Side-chain chemistry of a minibinder against a Clonostachys chromo domain protein

The site on this chromo domain-containing protein from Clonostachys posed a mixed chemical problem. Exposed hydrophobic side chains lay among acidic ones on a helical surface, near a region rich in arginine. A partner had to cover the nonpolar groups without stranding charges away from water.

Target sequence: MSSMGSTSAHVDTPVTSRCPSSPPQRPRREFTAILGHRWEKCEFQIHIKWVGVDPTWVRERSLHRDSKAALLHYWQSLPNGRPMNPDDDEVFEVFRFRDDKAGKRGKKRLLLTEWVGYDEKEMTWEPEEEMMKAVPELVDLFWAEKAVIKAKNDFY

Starting minibinder, 65 residues: SNYSAGEVLYRLAKGLDTKTEEELVQFLMDNGLTEEDARAVVAVVARIPEVVLDQFRPYEDKINQ

Predicted starting complex, target first:
């Protein structure tokens, strides 16, 4: 899969609580249906029918983060599955990295790459060097998380 | 501390606006990092957009479905 992705253009809106002075649990936002999709601003956006509020368009990345199973089920319900990027069918958006391993002889490290809108079985091993050019913040976050995991393991 | 690694990173990110670098470094050291690694992690998290860091938000704060 192509390594071109965007990580800086999306902000999912957190629900601001109006509850009293004690720290309230933030209400979970529920939806009943996915109404459709569109290609806008170099990404798929998903039309969500919410409980109790008017439908809105959300970024595919946000739905992948929050309700991956529903997103994947929606794509699988279409006759030809998830469409390719209509601007460039070789371009895919990186969601996150799940693991790393030594590269082939003399090559740089590989990162196990999860793609927005695709199942975990579609993950691919991508060269870290290329991912660092495409989505440096995601690569840095992966290593930061690894450092915390290692510290907790080594402590005991 | 009994936080998961993702939870540690999320709490660090939420502290960027209200805590000093030294307080954040100490938080990470309390979670097992060396000072050197803690400073590196703080520097990384400070550069990352909040929308990316939301992947570590505790489950009860996420959209249900």
């Amino acid at each position: 899969m192509s390594s071109m992705g965007s990580t800086s253009a999306h902000v999912d809106t957190p629900v601001t609580s109006r509850c009293p002075s004690s720290p309230p649990q933030r209400p979970r936002r529920e939806f009943t249906a996915i109404l459709g999709h569109r290609w806008e601003k170099c990404e798929f956006q998903i039309h969500i029918k919410w409980v109790g509020v008017d439908p809105t368009w959300v970024r595919e990345r946000s739905l992948h983060r929050d309700s991956k199973a529903a997103l994947l089920h929606y794509w699988q319900s279409l006759p030809n599955g998830r469409p390719m990027n209509p601007d460039d069918d070789e371009v895919f958006e990186v969601f996150r990295f799940r693991d790393d391993k030594a590269g082939k002889r003399g090559k740089k490290r590989l990162l196990l790459t999860e793609w927005v809108g695709y199942d975990e079985k579609e993950m691919t091993w991508e060269p870290e060097e290329e991912m660092m050019k495409a989505v440096p913040e995601l690569v840095d976050l992966f290593w930061a998380e690894k450092a915390v995991i290692k510290a907790k393991n080594d402590f005991y | 501390s009994n936080y998961s690694a993702g939870e540690v990173l999320y709490r660090l990110a939420k502290g960027l606006d209200t805590k000093t670098e030294e307080e954040l470094v100490q938080f990470l050291m309390d979670n097992g990092l060396t000072e050197e690694d803690a400073r590196a992690v703080v520097a990384v998290v400070a550069r990352i957009p909040e929308v990316v860091l939301d992947q570590f938000r505790p489950y009860e704060d996420k959209i249900n479905q």

All structures and binding outcomes described here were computed by a predictive model, and none was measured. Each design was made from, and compared with, the best one so far, called the template.

1. The first design combined V8I, Q55S and I63V. In the binder, V8 of helix 1 had packed against target V148, Q55 of helix 4 had hydrogen-bonded to target R96, and loop residue I63 had grazed target R29. The set was predicted to be harmless but no improvement, and was not kept. In a shifted pose, I8 also reached target K152, while S55 lost the hydrogen bond and binder Y59 left target R28. Gains and losses may have cancelled.

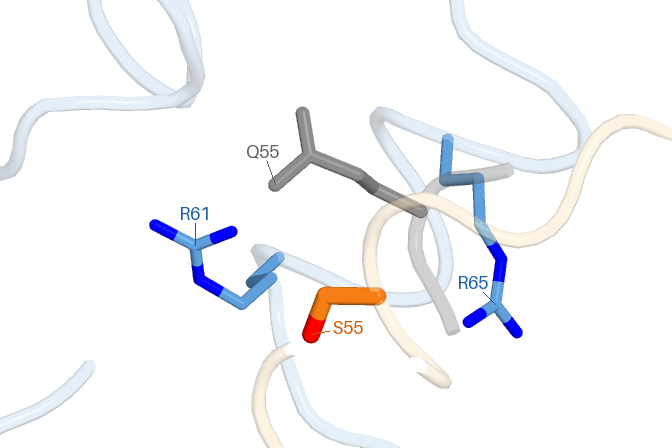
Q55S near target R61 and R65, with the old binder laid onto the new pose, the old side chain gray, the new one orange and target residues blue. The close-ups each come from a single predicted structure, whose polar contacts are dashed; a bond that most other predictions lack is treated as absent in the text.

2. Next came Y3E in the opening loop and N31L in helix 2. Both old residues had hydrogen-bonded to target K152, Y3 through its backbone. The pair was expected to enhance affinity and became the template. E3 kept the backbone bond, L31 brushed target A151, and distant binder I63 settled against target F31, with backbone hydrogen bonds to target D66 and S67. An acid near lysine and a docked tail could both have contributed, though neither substitution was tested alone.

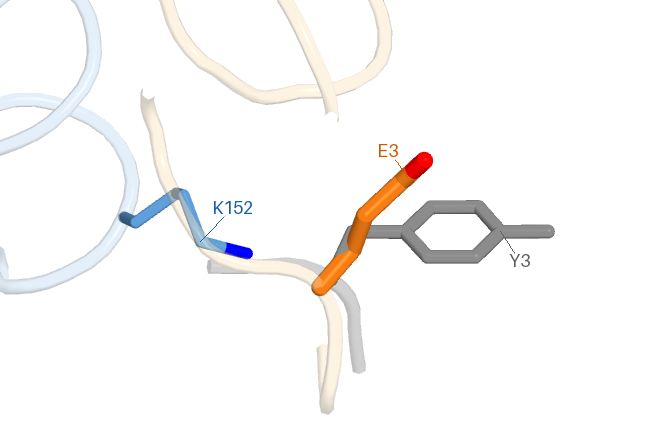
Y3E beside target K152.

3. Q65L changed the binder's last residue, which had rested on target F31 and hydrogen-bonded to the backbone of target T32. Predicted affinity hardly moved, and the template stayed. Leucine lay against target F31 and A70, while binder I63 lost some contacts. Nonpolar packing perhaps made up for the missing hydrogen bonds.

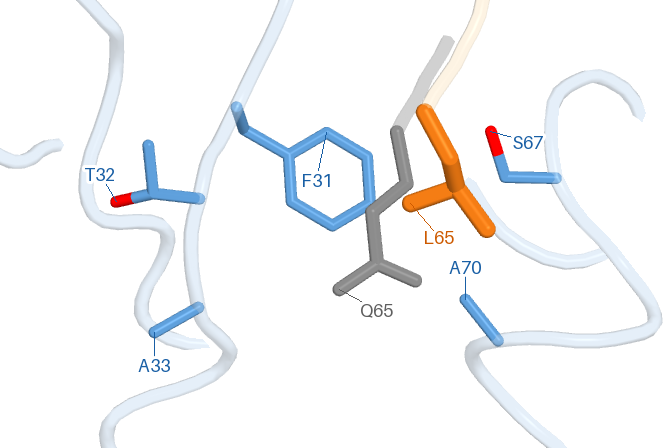
Q65L among target F31, T32, S67 and A70.

4. E3Y was paired with I63L. The backbone of E3 had bonded to target K152, while I63 had nestled against target F31, W50 and D66. This design was predicted to weaken binding greatly and was dropped. Y3 preserved the backbone bond, but L63 found no lasting contact, and its binder neighbors K62 and N64 also lost interactions. The tail may have needed isoleucine's shape, although removing the acid could also have mattered.

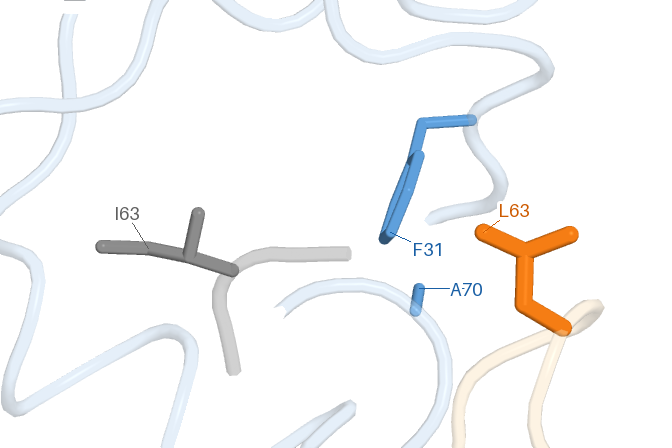
I63L near target F31 and A70, with the old binder laid onto the new pose.

5. R47F replaced the helix 3 arginine that had formed a salt bridge with target D140. It was expected to hurt severely, so arginine stayed. The binder could no longer be placed reliably on the target. Phenylalanine offered neither charge nor a hydrogen-bond donor to the aspartate, suggesting that the salt bridge had been an anchor.

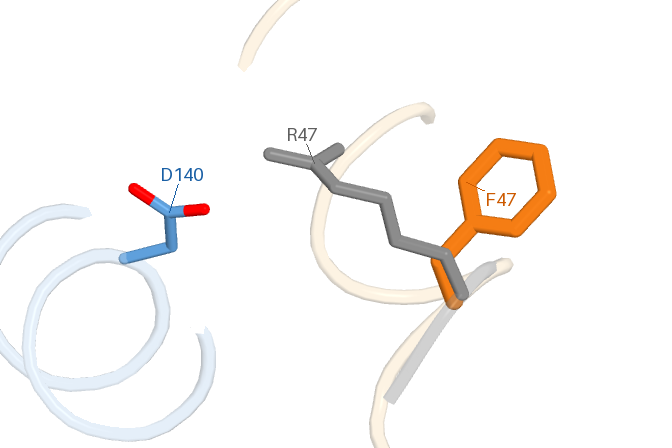
R47F beside target D140, with the variant laid onto the template's pose.

6. S1T and A5V came together. S1 had hydrogen-bonded to target K152, and A5 of helix 1 had sat against target V148 and I149. The pair was expected to reduce affinity and was set aside. T1 lost the hydrogen bond, V5 added contact with target E145, and binder L9 came off target A144. The larger valine may have propped the helices apart, but the lost bond was an equally possible cause.

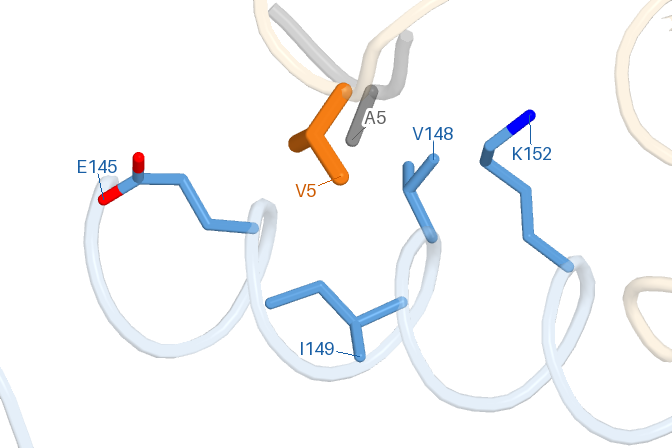
A5V among target E145, V148, I149 and K152.

7. This design joined S1V to L31F. Serine had supplied a hydrogen bond to target K152, and L31 of helix 2 had only skimmed target A151. The combination was predicted to be harmful and was not adopted. F31 packed against target V148 and K152, but V1 made no stable contact and binder I48 left target E137. The added aromatic surface apparently did not repay the losses.

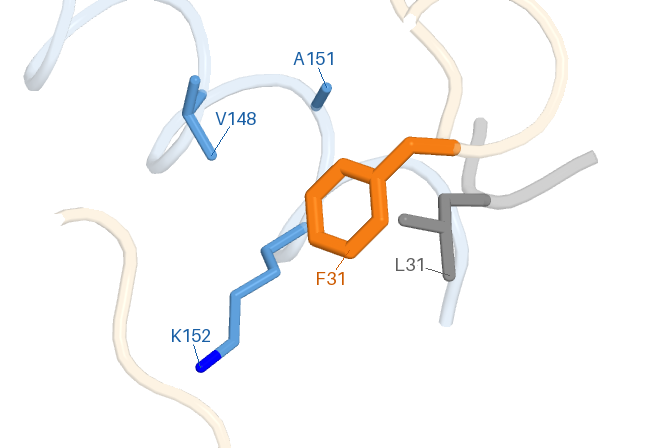
L31F near target V148, A151 and K152.

8. L33A shortened a loop residue that had leaned on target A151. The substitution was predicted to be harmless, with no gain to carry forward. Alanine scarcely reached that residue, but binder L31 now met target K152, and binder D37 formed a salt bridge with target K150. These contacts may have compensated for the smaller side chain.

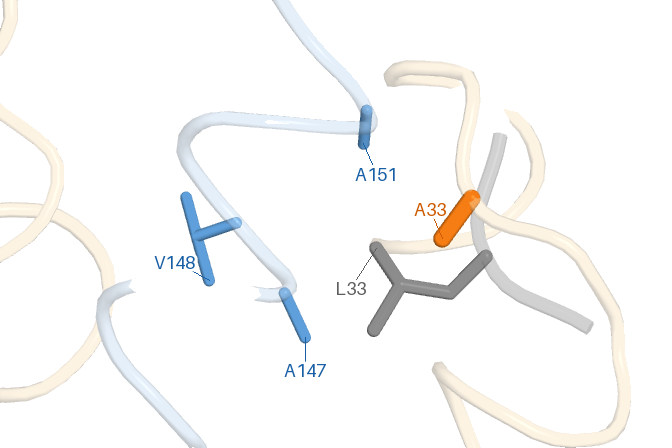
L33A beside target A147, V148 and A151.

9. R47H returned to the helix 3 partner of target D140. A large loss of affinity was predicted, and the template stood. No dependable bound arrangement emerged. Histidine, though polar, was shorter than arginine and likely uncharged at neutral pH, so it probably could not sustain the salt bridge.

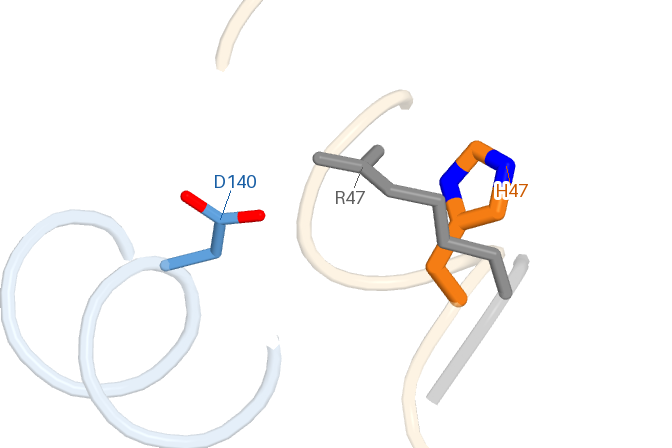
R47H beside target D140, with the variant laid onto the template's pose.

10. E3D, V8I and I63M were made at once. The old residues had contacted, respectively, target K152, target V148, and the target patch around F31 and W50. The design was expected to hurt and was discarded. D3 and I8 kept their partners, but the pose moved, M63 disengaged, and binder N64 lost its backbone pairing with target R29 and F31. As in design 4, release of the tail seemed the likeliest cause.

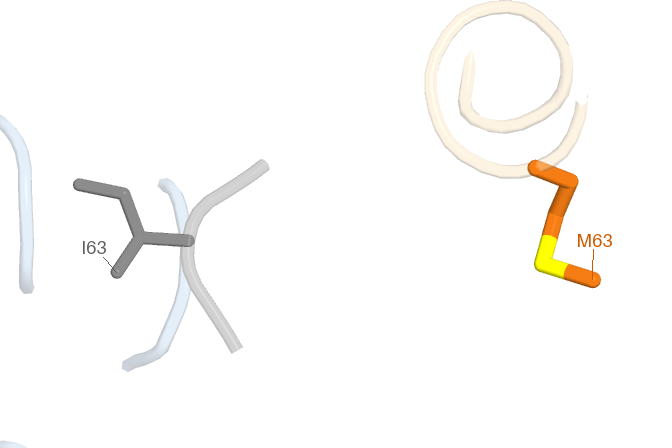
I63M, with the old binder laid onto the new pose and no target residue close enough to draw.

11. Here R47H was combined with P49D. R47 had paired with target D140, while P49 of helix 4 had lightly touched target E137. Binding was predicted to weaken sharply, and neither substitution was kept. The binder's placement was too uncertain to read contacts. R47H alone had done the same, so any repulsion from the new aspartate could not be judged.

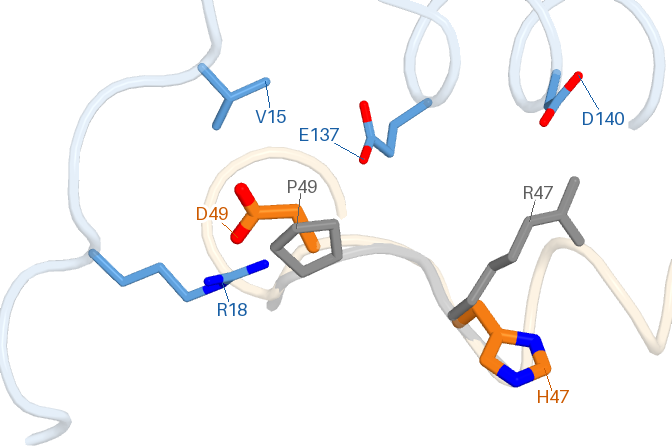
P49D and R47H near target V15, R18, E137 and D140, with the variant laid onto the template's pose.

12. I48L moved a methyl branch in the loop between helices 3 and 4, where isoleucine had lain against target E137. It was expected to enhance affinity greatly, and this design became the template. Leucine touched the same residue, while binder Q55 gained packing against target L141. Moving the branch away from the backbone may have let helix 4 seat better, but the contacts alone did not explain so large an effect.

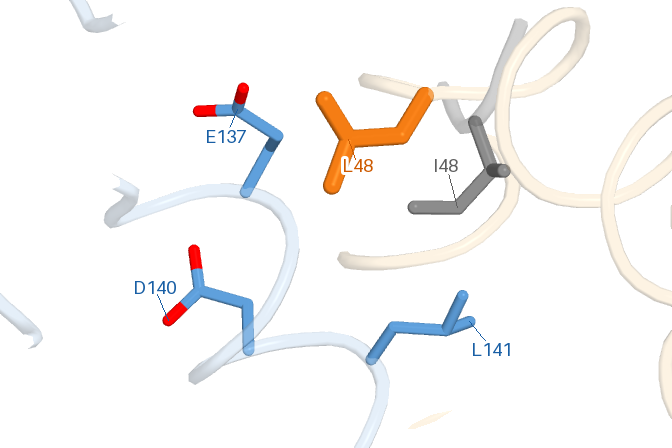
I48L among target E137, D140 and L141.

13. A5W, D61G and I63H altered both ends of the binder. A5 had fitted against target E145, V148 and I149, D61 had grazed target R26, and I63 had occupied the target's F31 and W50 patch. The set was predicted to be very harmful and was rejected. No reliable pose was found. Tryptophan could have crowded the helix, glycine loosened the tail, or histidine suited the patch poorly, and these effects could not be separated.

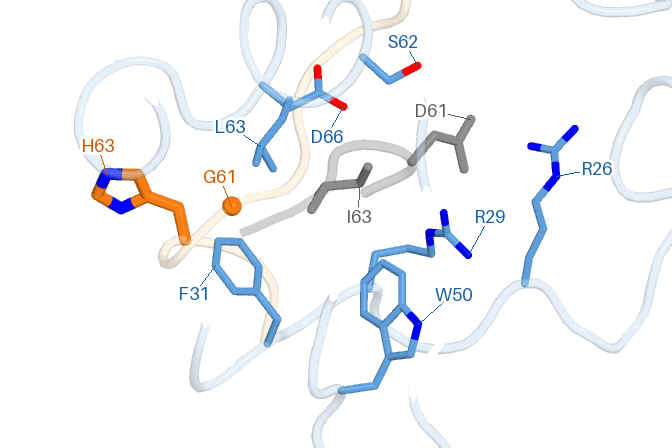
I63H and D61G near target R26, F31, W50 and D66, with the variant laid onto the template's pose.

14. L48I was coupled with I63E. L48 had touched target E137, and I63 had packed against target F31, W50 and D66. The pair was expected to reduce affinity steeply, leaving the template unchanged. In an altered pose, I48 contacted target E137 and L141, binder V44 and Q55 lost packing, and E63 had no steady partner. Undoing design 12 probably cost something, as might placing an acid near aromatic rings and target D66.

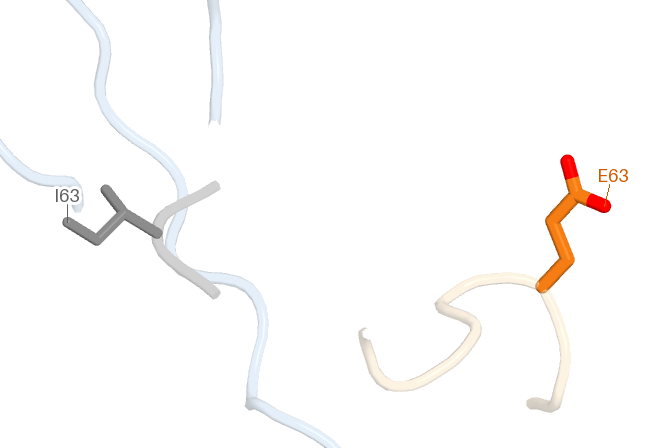
I63E, with the old binder laid onto the new pose and no target residue within drawing range.

15. E50P and D54E both fell in helix 4. E50 had rested on target P14, while D54 had formed a salt bridge with target R65 close to the like-charged target D12. Together they were expected to hurt badly and were not retained. P50 lost contact, E54 hardly reached target R65, and binder V44 and Q55 left target A144 and L141, respectively. Proline may have distorted the helix, though its effect was not isolated.

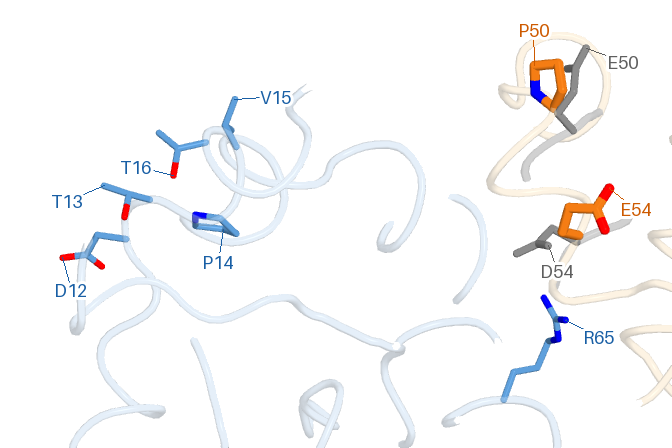
D54E and E50P near target D12, P14 and R65.

16. V8I was now made alone, where helix 1 met target V148. Affinity was expected to stay about level, and valine remained. Isoleucine kept that contact, and binder L33 also reached target V148. The position seemed to have room for an extra carbon without profiting from it, which pointed to the other substitutions as the trouble in design 10.

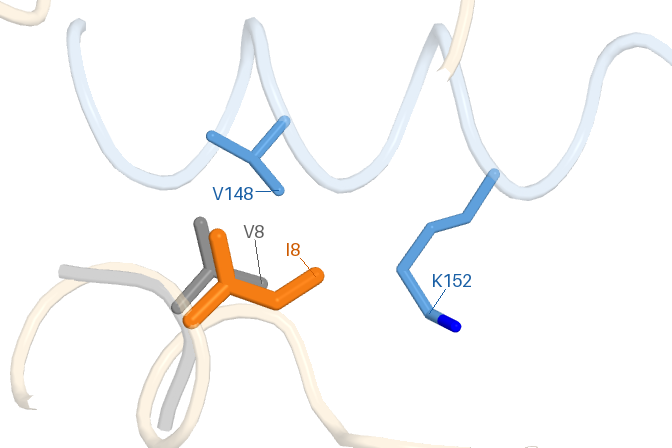
V8I beside target V148 and K152.

17. S1A accompanied V51H. S1 had brushed target K152, and V51 of helix 4 had lain at the edge of target L138 and L141. The design was predicted to weaken binding substantially and was dropped. Neither new residue held a contact, the pose changed, and binder V44 and Q55 again lost packing. A larger, polar ring may have fitted poorly beside the leucines, although S1A could not be excluded.

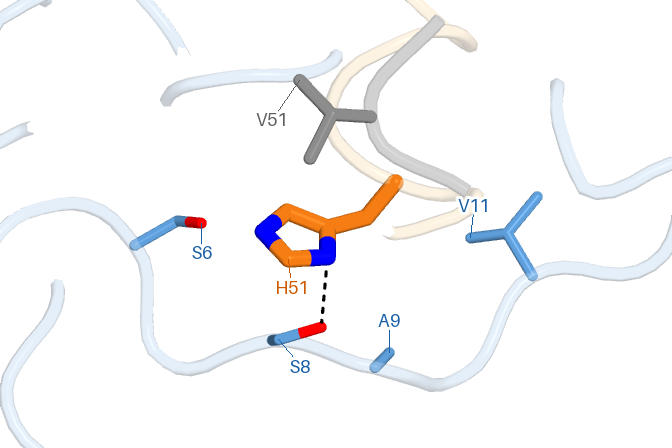
V51H near target S6, S8, A9 and V11, with the old binder laid onto the new pose.

18. L48H, D54E and R57K spanned helix 4 and its flanking loops. L48 had contacted target E137, D54 had paired with target R65, and R57 had sat near that same positive charge. The trio was predicted to strengthen binding and became the template. In a shifted pose, H48 packed against target E137, D140 and L141 and hydrogen-bonded to the aspartate. E54 kept the salt bridge, adding a hydrogen bond to target S62 and a backbone one to target R65, against which K57 now packed. Binder I63 gave up several contacts. The richer polar network plausibly outweighed that loss, but no single substitution could take the credit, and D54E had also been part of design 15.

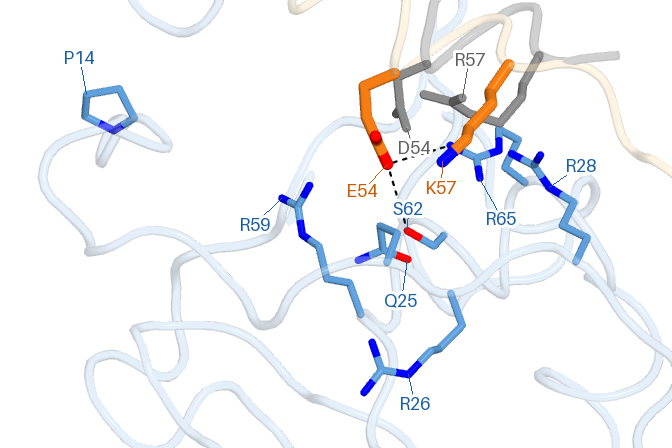
D54E and R57K among target R26, R28, R59, S62 and R65.

19. L9M and L33E changed two leucines. L9 of helix 1 had met target A144 and E145, and loop residue L33 had covered target A147, V148 and A151. The pair was predicted to be harmful and was not kept. M9 retained its partners, and E33 touched target A151 and hydrogen-bonded to the backbone of target V148. The pose shifted, however, and binder A5 and H48 lost packing. Since alanine had been tolerated at position 33 in an earlier template, charge on a nonpolar patch was a plausible cause, though methionine may have contributed.

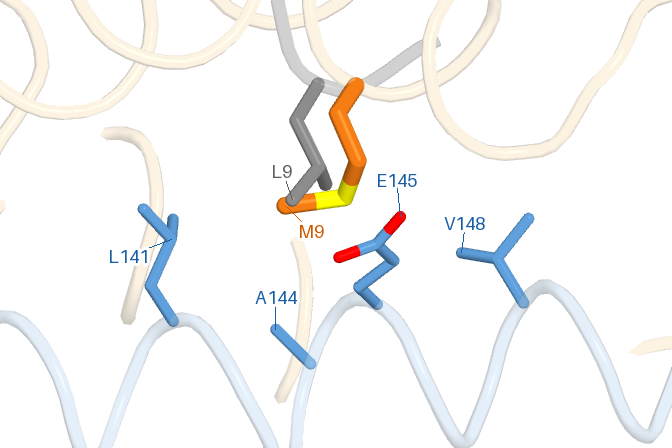
L9M among target L141, A144, E145 and V148.

Design 18 was the best overall, with predicted binding far stronger than at the start. Relative to the starting binder, it carried Y3E, N31L, I48H, D54E and R57K.

Final sequence: SNESAGEVLYRLAKGLDTKTEEELVQFLMDLGLTEEDARAVVAVVARHPEVVLEQFKPYEDKINQ

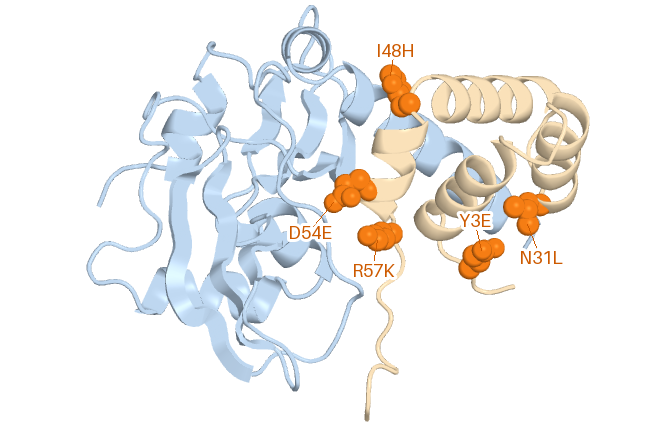
The final complex, with the target pale blue, the binder pale orange and side chains that differ from the start as orange spheres.

Taken together, the predictions favored a nonpolar binder face flanked by matched polar groups. Binder A5, V8, L9, L33, V41, V44, V52 and F56 covered the target's helical surface around L141, A144, V148 and A151. Position 8 accepted valine or isoleucine, and position 33 leucine or alanine. The clearest requirement was arginine at binder position 47, opposite target D140. At position 48, leucine was strongly preferred to isoleucine, and histidine was favored in company with E54 and K57, which engaged target R65. Once the tail had docked, every design that replaced binder I63 fared worse, though always with other substitutions present.

The predictions argued most directly against phenylalanine or histidine at position 47. Less certainly, because these came in combinations, they disfavored added bulk at binder position 5, an acid at 33, proline at 50 and histidine at 51.